The starting design is a 74-residue helical minibinder that lies with all three of its helices against a pentatricopeptide repeat-containing protein from malvids.

Target sequence: MMNAGALPDSVTFNLLLRDLCNANHSIDANRLRLLASSKGYEPDETTYHVLVSGFTKEGRRKEGEVVVNEMLDKDMLPDIFTYNRLMDGLCRVGKFSKKQVRLL

Starting binder: MSKKEEKEELKEEIEFLESLLPRFPKIMARNEKDFNKKGNKENFRIARAMGSDINDLKQEAEALLAELEEEEEQ

Folding the sequences together gives this model.
Amino acid sequence: MMNAGALPDSVTFNLLLRDLCNANHSIDANRLRLLASSKGYEPDETTYHVLVSGFTKEGRRKEGEVVVNEMLDKDMLPDIFTYNRLMDGLCRVGKFSKKQVRLL
Amino acid sequence: MSKKEEKEELKEEIEFLESLLPRFPKIMARNEKDFNKKGNKENFRIARAMGSDINDLKQEAEALLAELEEEEEQ
């Protein structure tokens, strides 16, 4: 229940971030995540996946780099599909080598 | 996109890949050190594969950058 001034549960919070990312507002979604973290709200793997996917879709390489580094610092690894999308969207070498974007 | 812009993008990508590379040995060490659990072994293997792939991508980016720099010197 969000009307009591408490932070939403993780599912509701991640849906809010996803809505922002779907509207191409991934910078705002990340700001909201950082604000919530400052109040003790811990991001989970879904939180990072939503932000990375949003930055990848928007071509925001530097912002995506920060989020990926934070995810890896917490020993959180993306699955193979998320990894391939990250490399294709954030690393332009895949575009130059195009024929094998799906590594393995 | 101009050759100058392509070179700048390659340099930025190399920097990004370089920033990621030291993470994977740390993830591998933590998963190997903490437990011999099946989940930790899977994390170890994935981190090793990602680190290897990212190193290969960096080498490709460096090779492309060197080619573009050689073309300008001709």

Every structure and binding outcome here is a computer prediction, and none has been measured.

Along the binder's first helix, Glu9 and Glu13 sit by target Arg92, Phe16 rests on Glu65, and Leu20, Arg23, Phe24 and Ile27 gather around target Leu72. The second helix covers target Leu77, Pro78 and Tyr83, and the third runs past Met87 to Phe96. Each mutant is made from, and compared with, the best design so far, which I call the template.

The first mutant, asparagine 43 to arginine, is predicted to bind more strongly than the starting design. On the second helix, Asn43 leans on target Leu77, whereas the longer arginine forms a salt bridge with target Glu45. Binder Phe35 also picks up Leu77. The new charge pair is a likely source of the gain, and Arg43 enters the template.

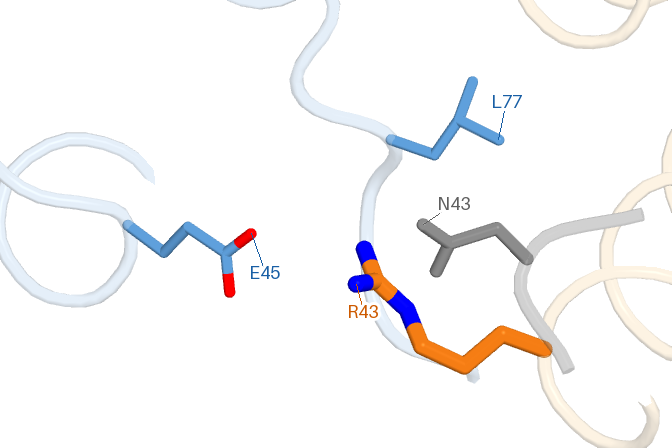
Asparagine 43 to arginine, the old binder overlaid on the new pose, with the old side chain gray, the new one orange, and target Glu45 and Leu77 blue. Dashes in these pictures mark polar contacts in a single prediction; the text goes by what most predictions agree on, which may be fewer bonds.

When glutamate 9 to arginine is modeled, the complex is destabilized. Glu9, on the first helix, pairs with target Arg92, so the edit may turn attraction into repulsion, though the mutant cannot be placed reliably enough to tell. The template keeps its glutamate.

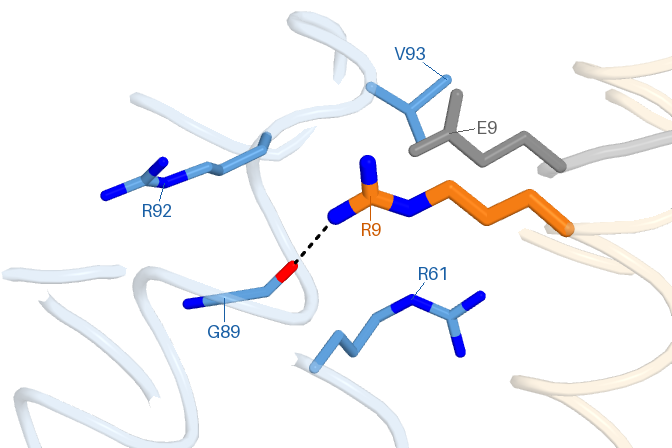
Glutamate 9 to arginine, with target Arg61, Arg92 and Val93.

The binder bearing aspartate 53 to isoleucine is predicted to stick far worse than the template. Asp53, in the loop before the third helix, lies against target Tyr83 and hydrogen bonds to it. Isoleucine's side chain cannot make that bond, a plausible cost, but there is no trustworthy structure to confirm it.

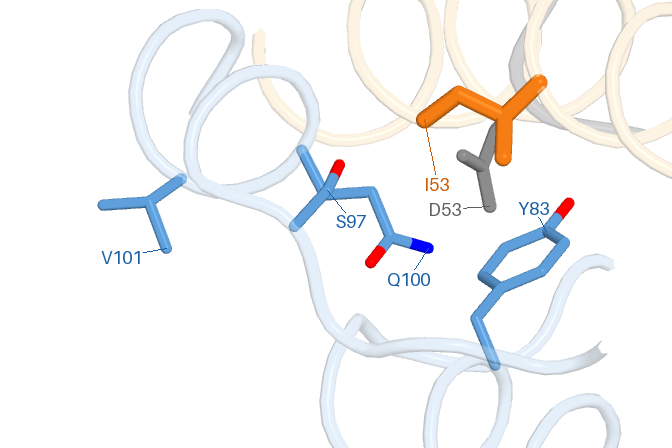
Aspartate 53 to isoleucine, near target Tyr83, Ser97, Gln100 and Val101.

With glutamate 13 to tryptophan, computed binding trails that of the template. There, Glu13 touches target Leu90 and Cys91 and hydrogen bonds to the Arg92 backbone. The indole reaches Leu90 and Phe96 but gives up that bond, and binder Leu17, Phe24 and Phe35 lose packing. Despite new contacts elsewhere, I suspect the ring is too bulky for the first helix to seat well.

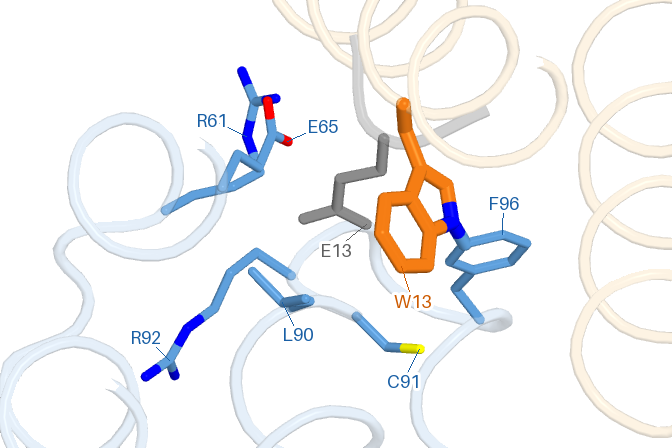
Glutamate 13 to tryptophan, among target Leu90, Cys91, Arg92 and Phe96.

The arginine 45 to glutamate mutant is expected to bind on par with the template. Arg45, on the second helix, only grazes target Leu104, and glutamate finds no lasting partner. Charge seems to matter little at so peripheral a site, and Arg45 stays.

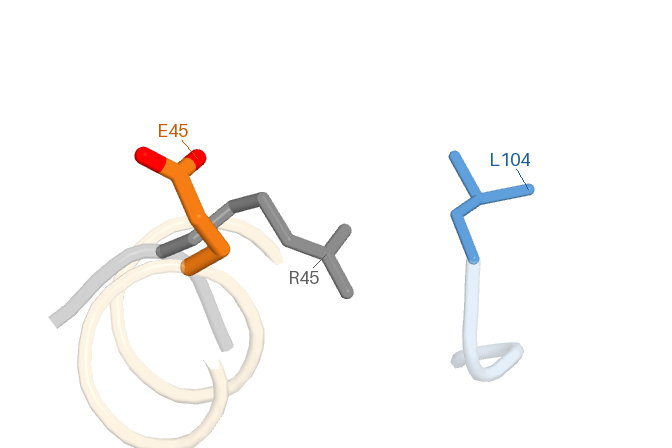
Arginine 45 to glutamate, beside target Leu104.

Modeling alanine 47 to glycine leaves the complex about as stable as before. Either residue makes only glancing contact with target Leu77, so this second-helix methyl group apparently contributes little in the present pose. The edit is not kept.

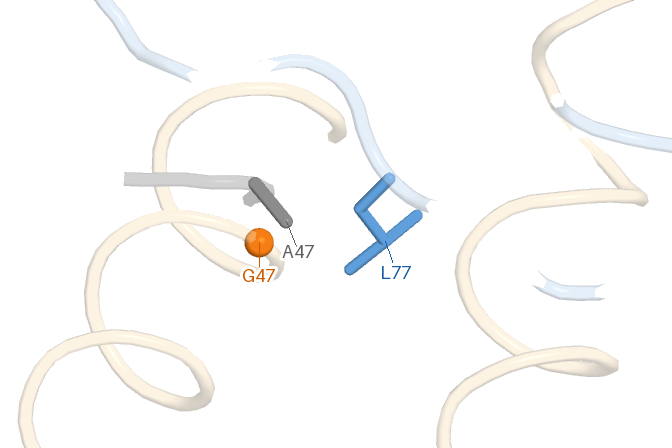
Alanine 47 to glycine, beside target Leu77.

A binder carrying arginine 43 to glutamate is expected to hold the target less well than the template. The edit puts an acid where the partner of target Glu45 used to be. Repulsion would be a natural explanation, although the mutant's placement is uncertain.

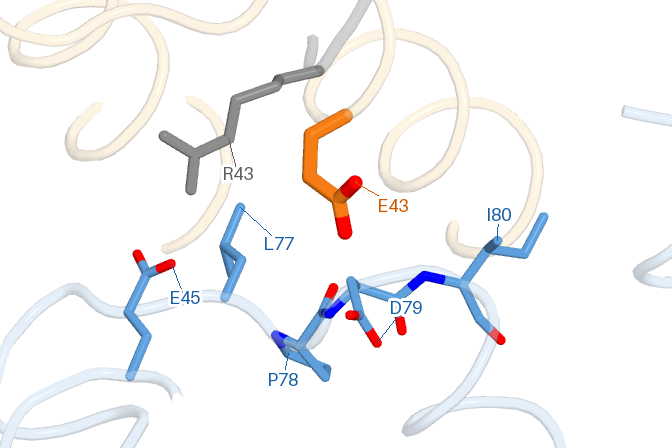
Arginine 43 to glutamate, overlaid on the earlier design's pose, with target Glu45, Leu77 and Asp79.

Predicted binding for arginine 43 to isoleucine falls far behind that of the template. Isoleucine cannot pair with target Glu45 either, which supports the value of a positive charge here, and Arg43 remains. Without a dependable pose, I cannot say why this penalty is so large.

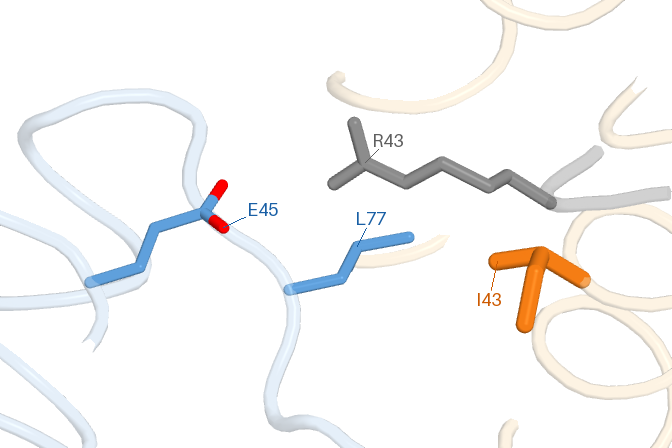
Arginine 43 to isoleucine, with target Glu45 and Leu77.

Changing leucine 17 to methionine is predicted to weaken binding. Leu17 packs from the first helix against target Met87. Methionine is also hydrophobic, but it is unbranched and more flexible, so it may fill the space less snugly. Its own contacts cannot be assigned with confidence.

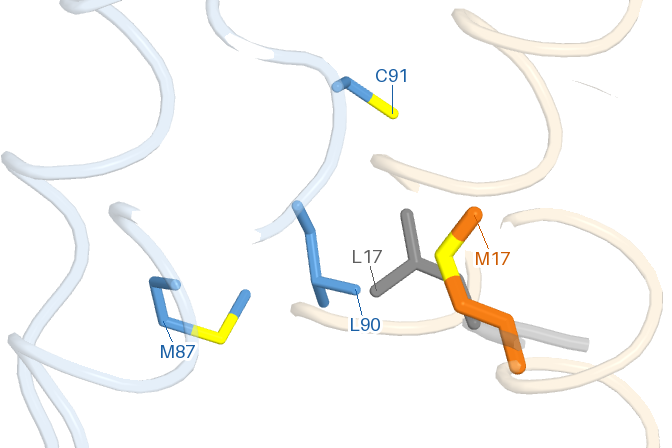
Leucine 17 to methionine, facing target Met87, Leu90 and Cys91.

When glutamate 13 to isoleucine is modeled, the complex is greatly stabilized. The bond to the target's Arg92 backbone goes, but isoleucine nestles among target Arg61, Leu90, Val93 and Phe96. Binder Glu6 also gains a salt bridge to Lys95, and Phe16 reaches target Val68. Taken with the tryptophan result, this suggests a largely nonpolar site that suits a compact side chain. Ile13 joins the template.

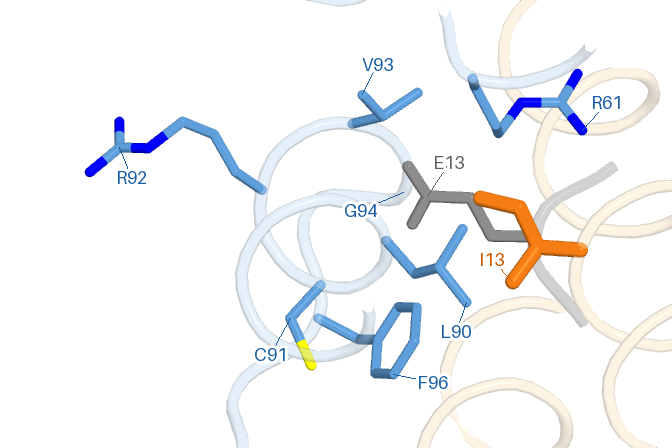
Glutamate 13 to isoleucine, among target Arg61, Leu90, Val93 and Phe96.

The binder with glutamate 60 to glycine is predicted to stick about as well as the template. Glu60, on the third helix, lies against target Lys99, while glycine merely brushes Phe96. New packing by binder Ile46 and Ile54 may offset the loss. The template is unchanged.

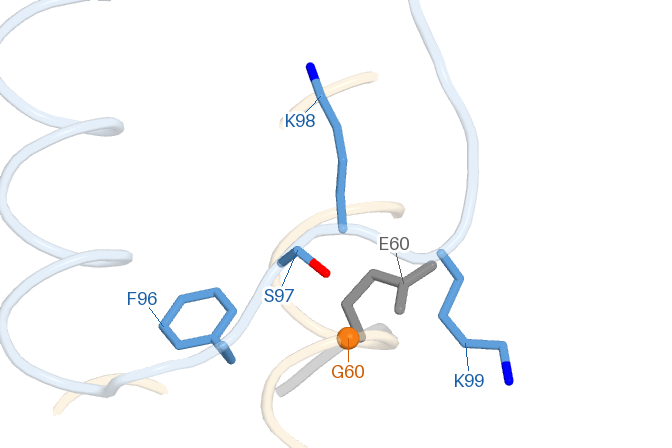
Glutamate 60 to glycine, along target Phe96, Ser97, Lys98 and Lys99.

For leucine 17 to alanine, computed binding drops far below the template's. Alanine loses the contact with target Met87 and finds no steady replacement, and added packing by binder Phe16 and Leu57 does not rescue it. Since methionine also falls short, both the size and the shape of leucine appear to matter.

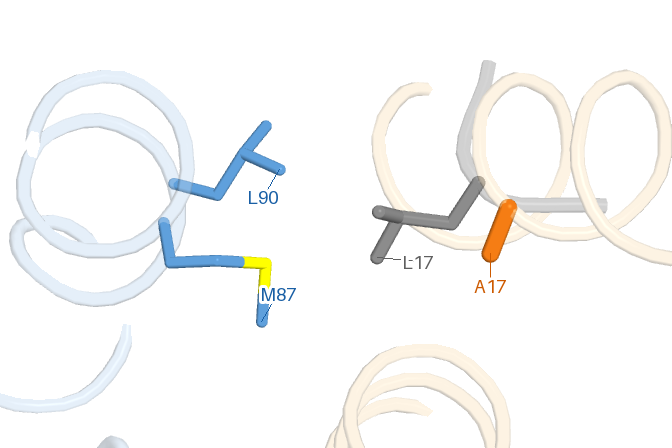
Leucine 17 to alanine, facing target Met87 and Leu90.

The leucine 64 to lysine mutant is expected to bind more tightly than the template. Leu64, on the third helix, touches target Phe96. Lysine keeps that contact and extends to target Lys95, while binder Leu17 gains Leu90. Two lysines cannot form a salt bridge, so the benefit may come from a longer chain that packs while leaving its charge in water. Lys64 is carried forward.

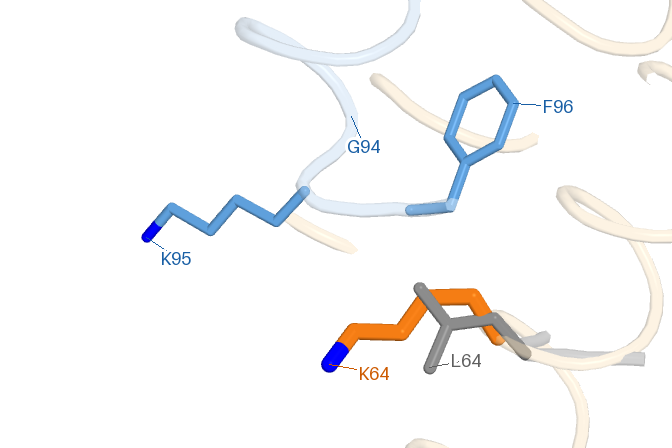
Leucine 64 to lysine, by target Gly94, Lys95 and Phe96.

When methionine 50 to histidine and lysine 64 to arginine are modeled together, the complex is stabilized. Met50, on the second helix, contacts target Ile80 and Tyr83, with a backbone hydrogen bond to the latter, whereas histidine only skims Lys98 and Arg102. Arg64 retains target Phe96 but not Lys95. The binder also shifts, bringing its Phe24, Lys26 and Ile27 onto target Tyr83, Leu77 and Pro78, respectively, while its Arg23 stops hydrogen bonding to Asn69. The gain may lie in this reseating, and neither edit can be credited alone. Both enter the template.

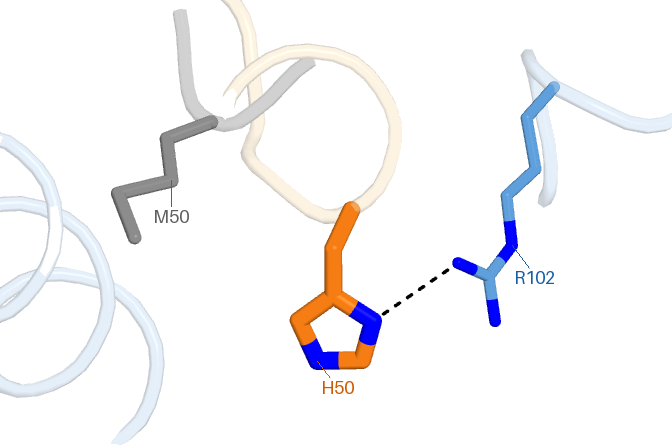
Methionine 50 to histidine, the old binder overlaid on the new pose, with target Arg102.

The binder bearing both arginine 23 to lysine and arginine 30 to lysine is expected to hold on about as well as the template. These first-helix positions keep their packing against target Leu72 and Leu77, respectively. Lys30 lacks Arg30's salt bridge to target Glu45 and its hydrogen bond to the Leu77 backbone, and the contacts do not explain why that costs so little. Both arginines stay.

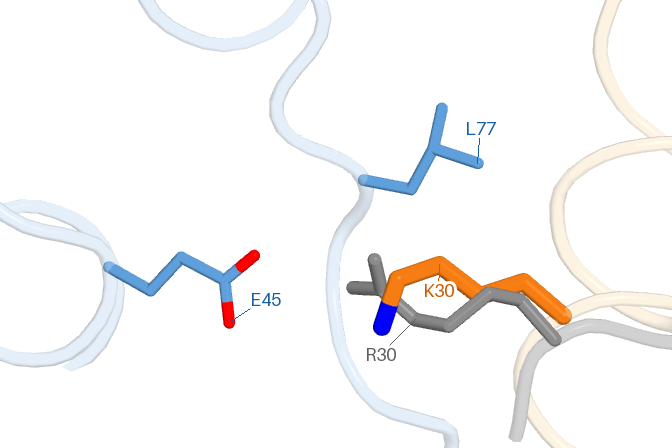
Arginine 30 to lysine, with target Glu45 and Leu77.

With arginine 23 to lysine alone, predicted binding resembles the template's. Contact with target Leu72 becomes marginal, so it seems to count for little in this pose. The result also makes it unlikely that Lys23 masks a large penalty from Lys30 in the double mutant.

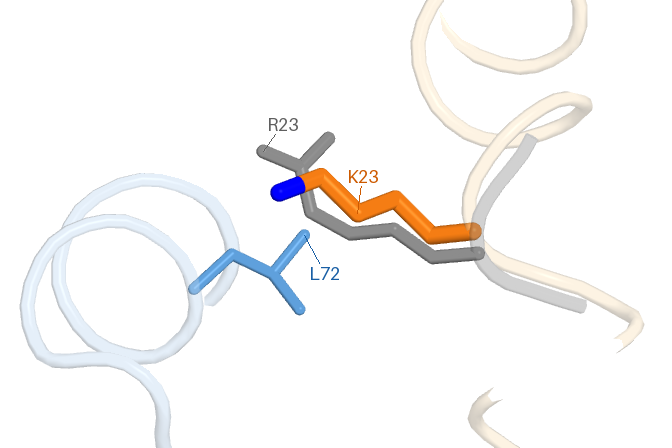
Arginine 23 to lysine, beside target Leu72.

The phenylalanine 44 to isoleucine mutant is predicted to bind far more weakly than the template. Neither side chain has a steady contact with the target, yet the binder moves. Its Lys26, Ile27 and Met28 come off target Leu77, Pro78 and Ile80, while other contacts form, including a salt bridge from Arg23 to target Asp73. My inference is that this second-helix ring supports the binder's own fold, and it is retained.

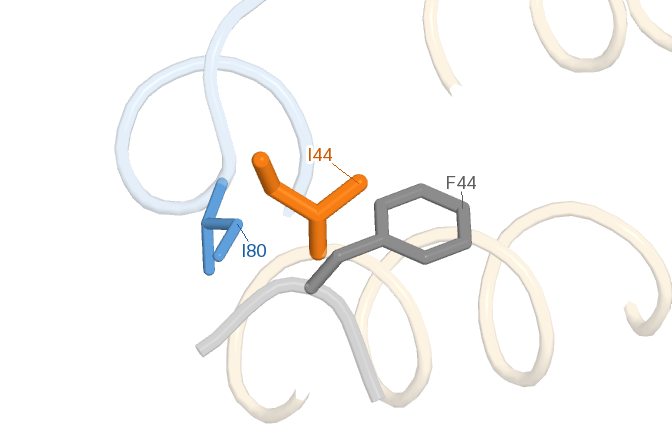
Phenylalanine 44 to isoleucine, the old binder overlaid on the new pose, with target Ile80.

When phenylalanine 16 to tryptophan is modeled, the stability of the complex is essentially unaffected. Both rings lie against target Glu65, Val68, Leu86 and Leu90, and the indole adds a hydrogen bond to Asn69. That bond may do no more than replace one to water. The template keeps Phe16.

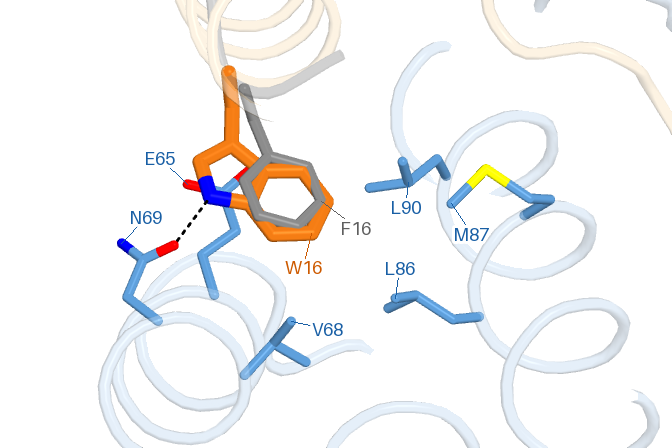
Phenylalanine 16 to tryptophan, among target Glu65, Val68, Asn69, Leu86 and Leu90.

The binder carrying leucine 57 to valine is predicted to stick better than the template. On the third helix, Leu57 touches target Met87 and Lys98, whereas valine touches Met87 and Phe96. Binder Ile54 meanwhile trades its packing against target Tyr83 for a backbone hydrogen bond. The shorter side chain may let the helix settle more comfortably, and Val57 is kept.

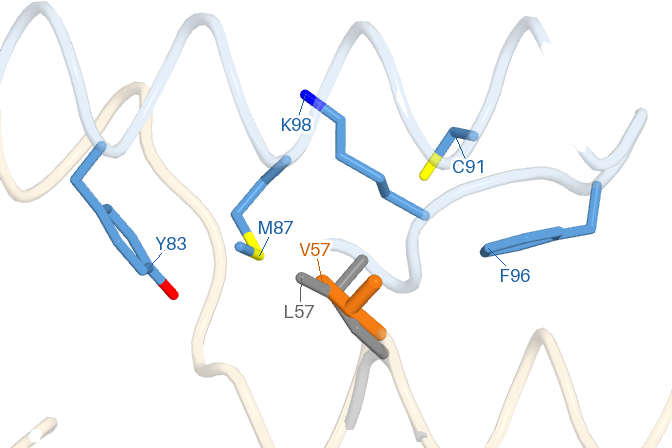
Leucine 57 to valine, with target Tyr83, Met87, Phe96 and Lys98.

That mutant is the best design overall, differing from the start by Ile13, Arg43, His50, Val57 and Arg64. Its interface is modeled with confidence, and its predicted binding is far stronger than the starting design's.

Final binder: MSKKEEKEELKEIIEFLESLLPRFPKIMARNEKDFNKKGNKERFRIARAHGSDINDVKQEAEARLAELEEEEEQ

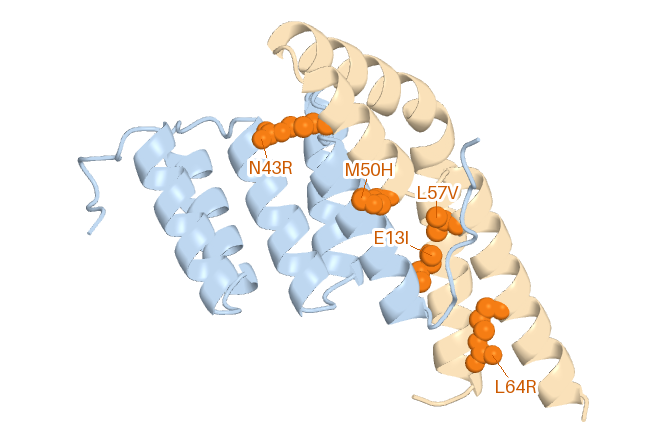
The whole final complex, with the target pale blue, the binder pale orange, and side chains that differ from the start as orange spheres.

Against this target, the predictions chiefly favor well-fitted hydrophobic side chains over its Met87, Leu90 and Phe96. On the binder, that means a compact, branched isoleucine at 13, leucine at 17 and valine at 57, with either phenylalanine or tryptophan at 16 and a long, basic residue at 64. Farther along the first helix, Phe24, Ile27, Met28 and Phe35 cover the target's stretch from Leu77 to Tyr83.

Around this packing, the models favor complementary charges, with binder Glu6, Glu9 and Glu12 facing target Lys95, Arg61 and Lys62. Arg43 helps in the earlier pose, where it pairs with target Glu45. In the final one that partner belongs to binder Arg30, whose salt bridge appears dispensable. His50 is supported only in combination with Arg64.

The predictions argue against tryptophan at 13, alanine or methionine at 17, charge reversal at 9 or 43, and isoleucine at 43, 44 or 53. The edits tried at 23, 45, 47 and 60 make little difference. Phe44 is the caution against judging by contacts alone, since a residue can matter greatly to predicted binding without any steady hold on the target.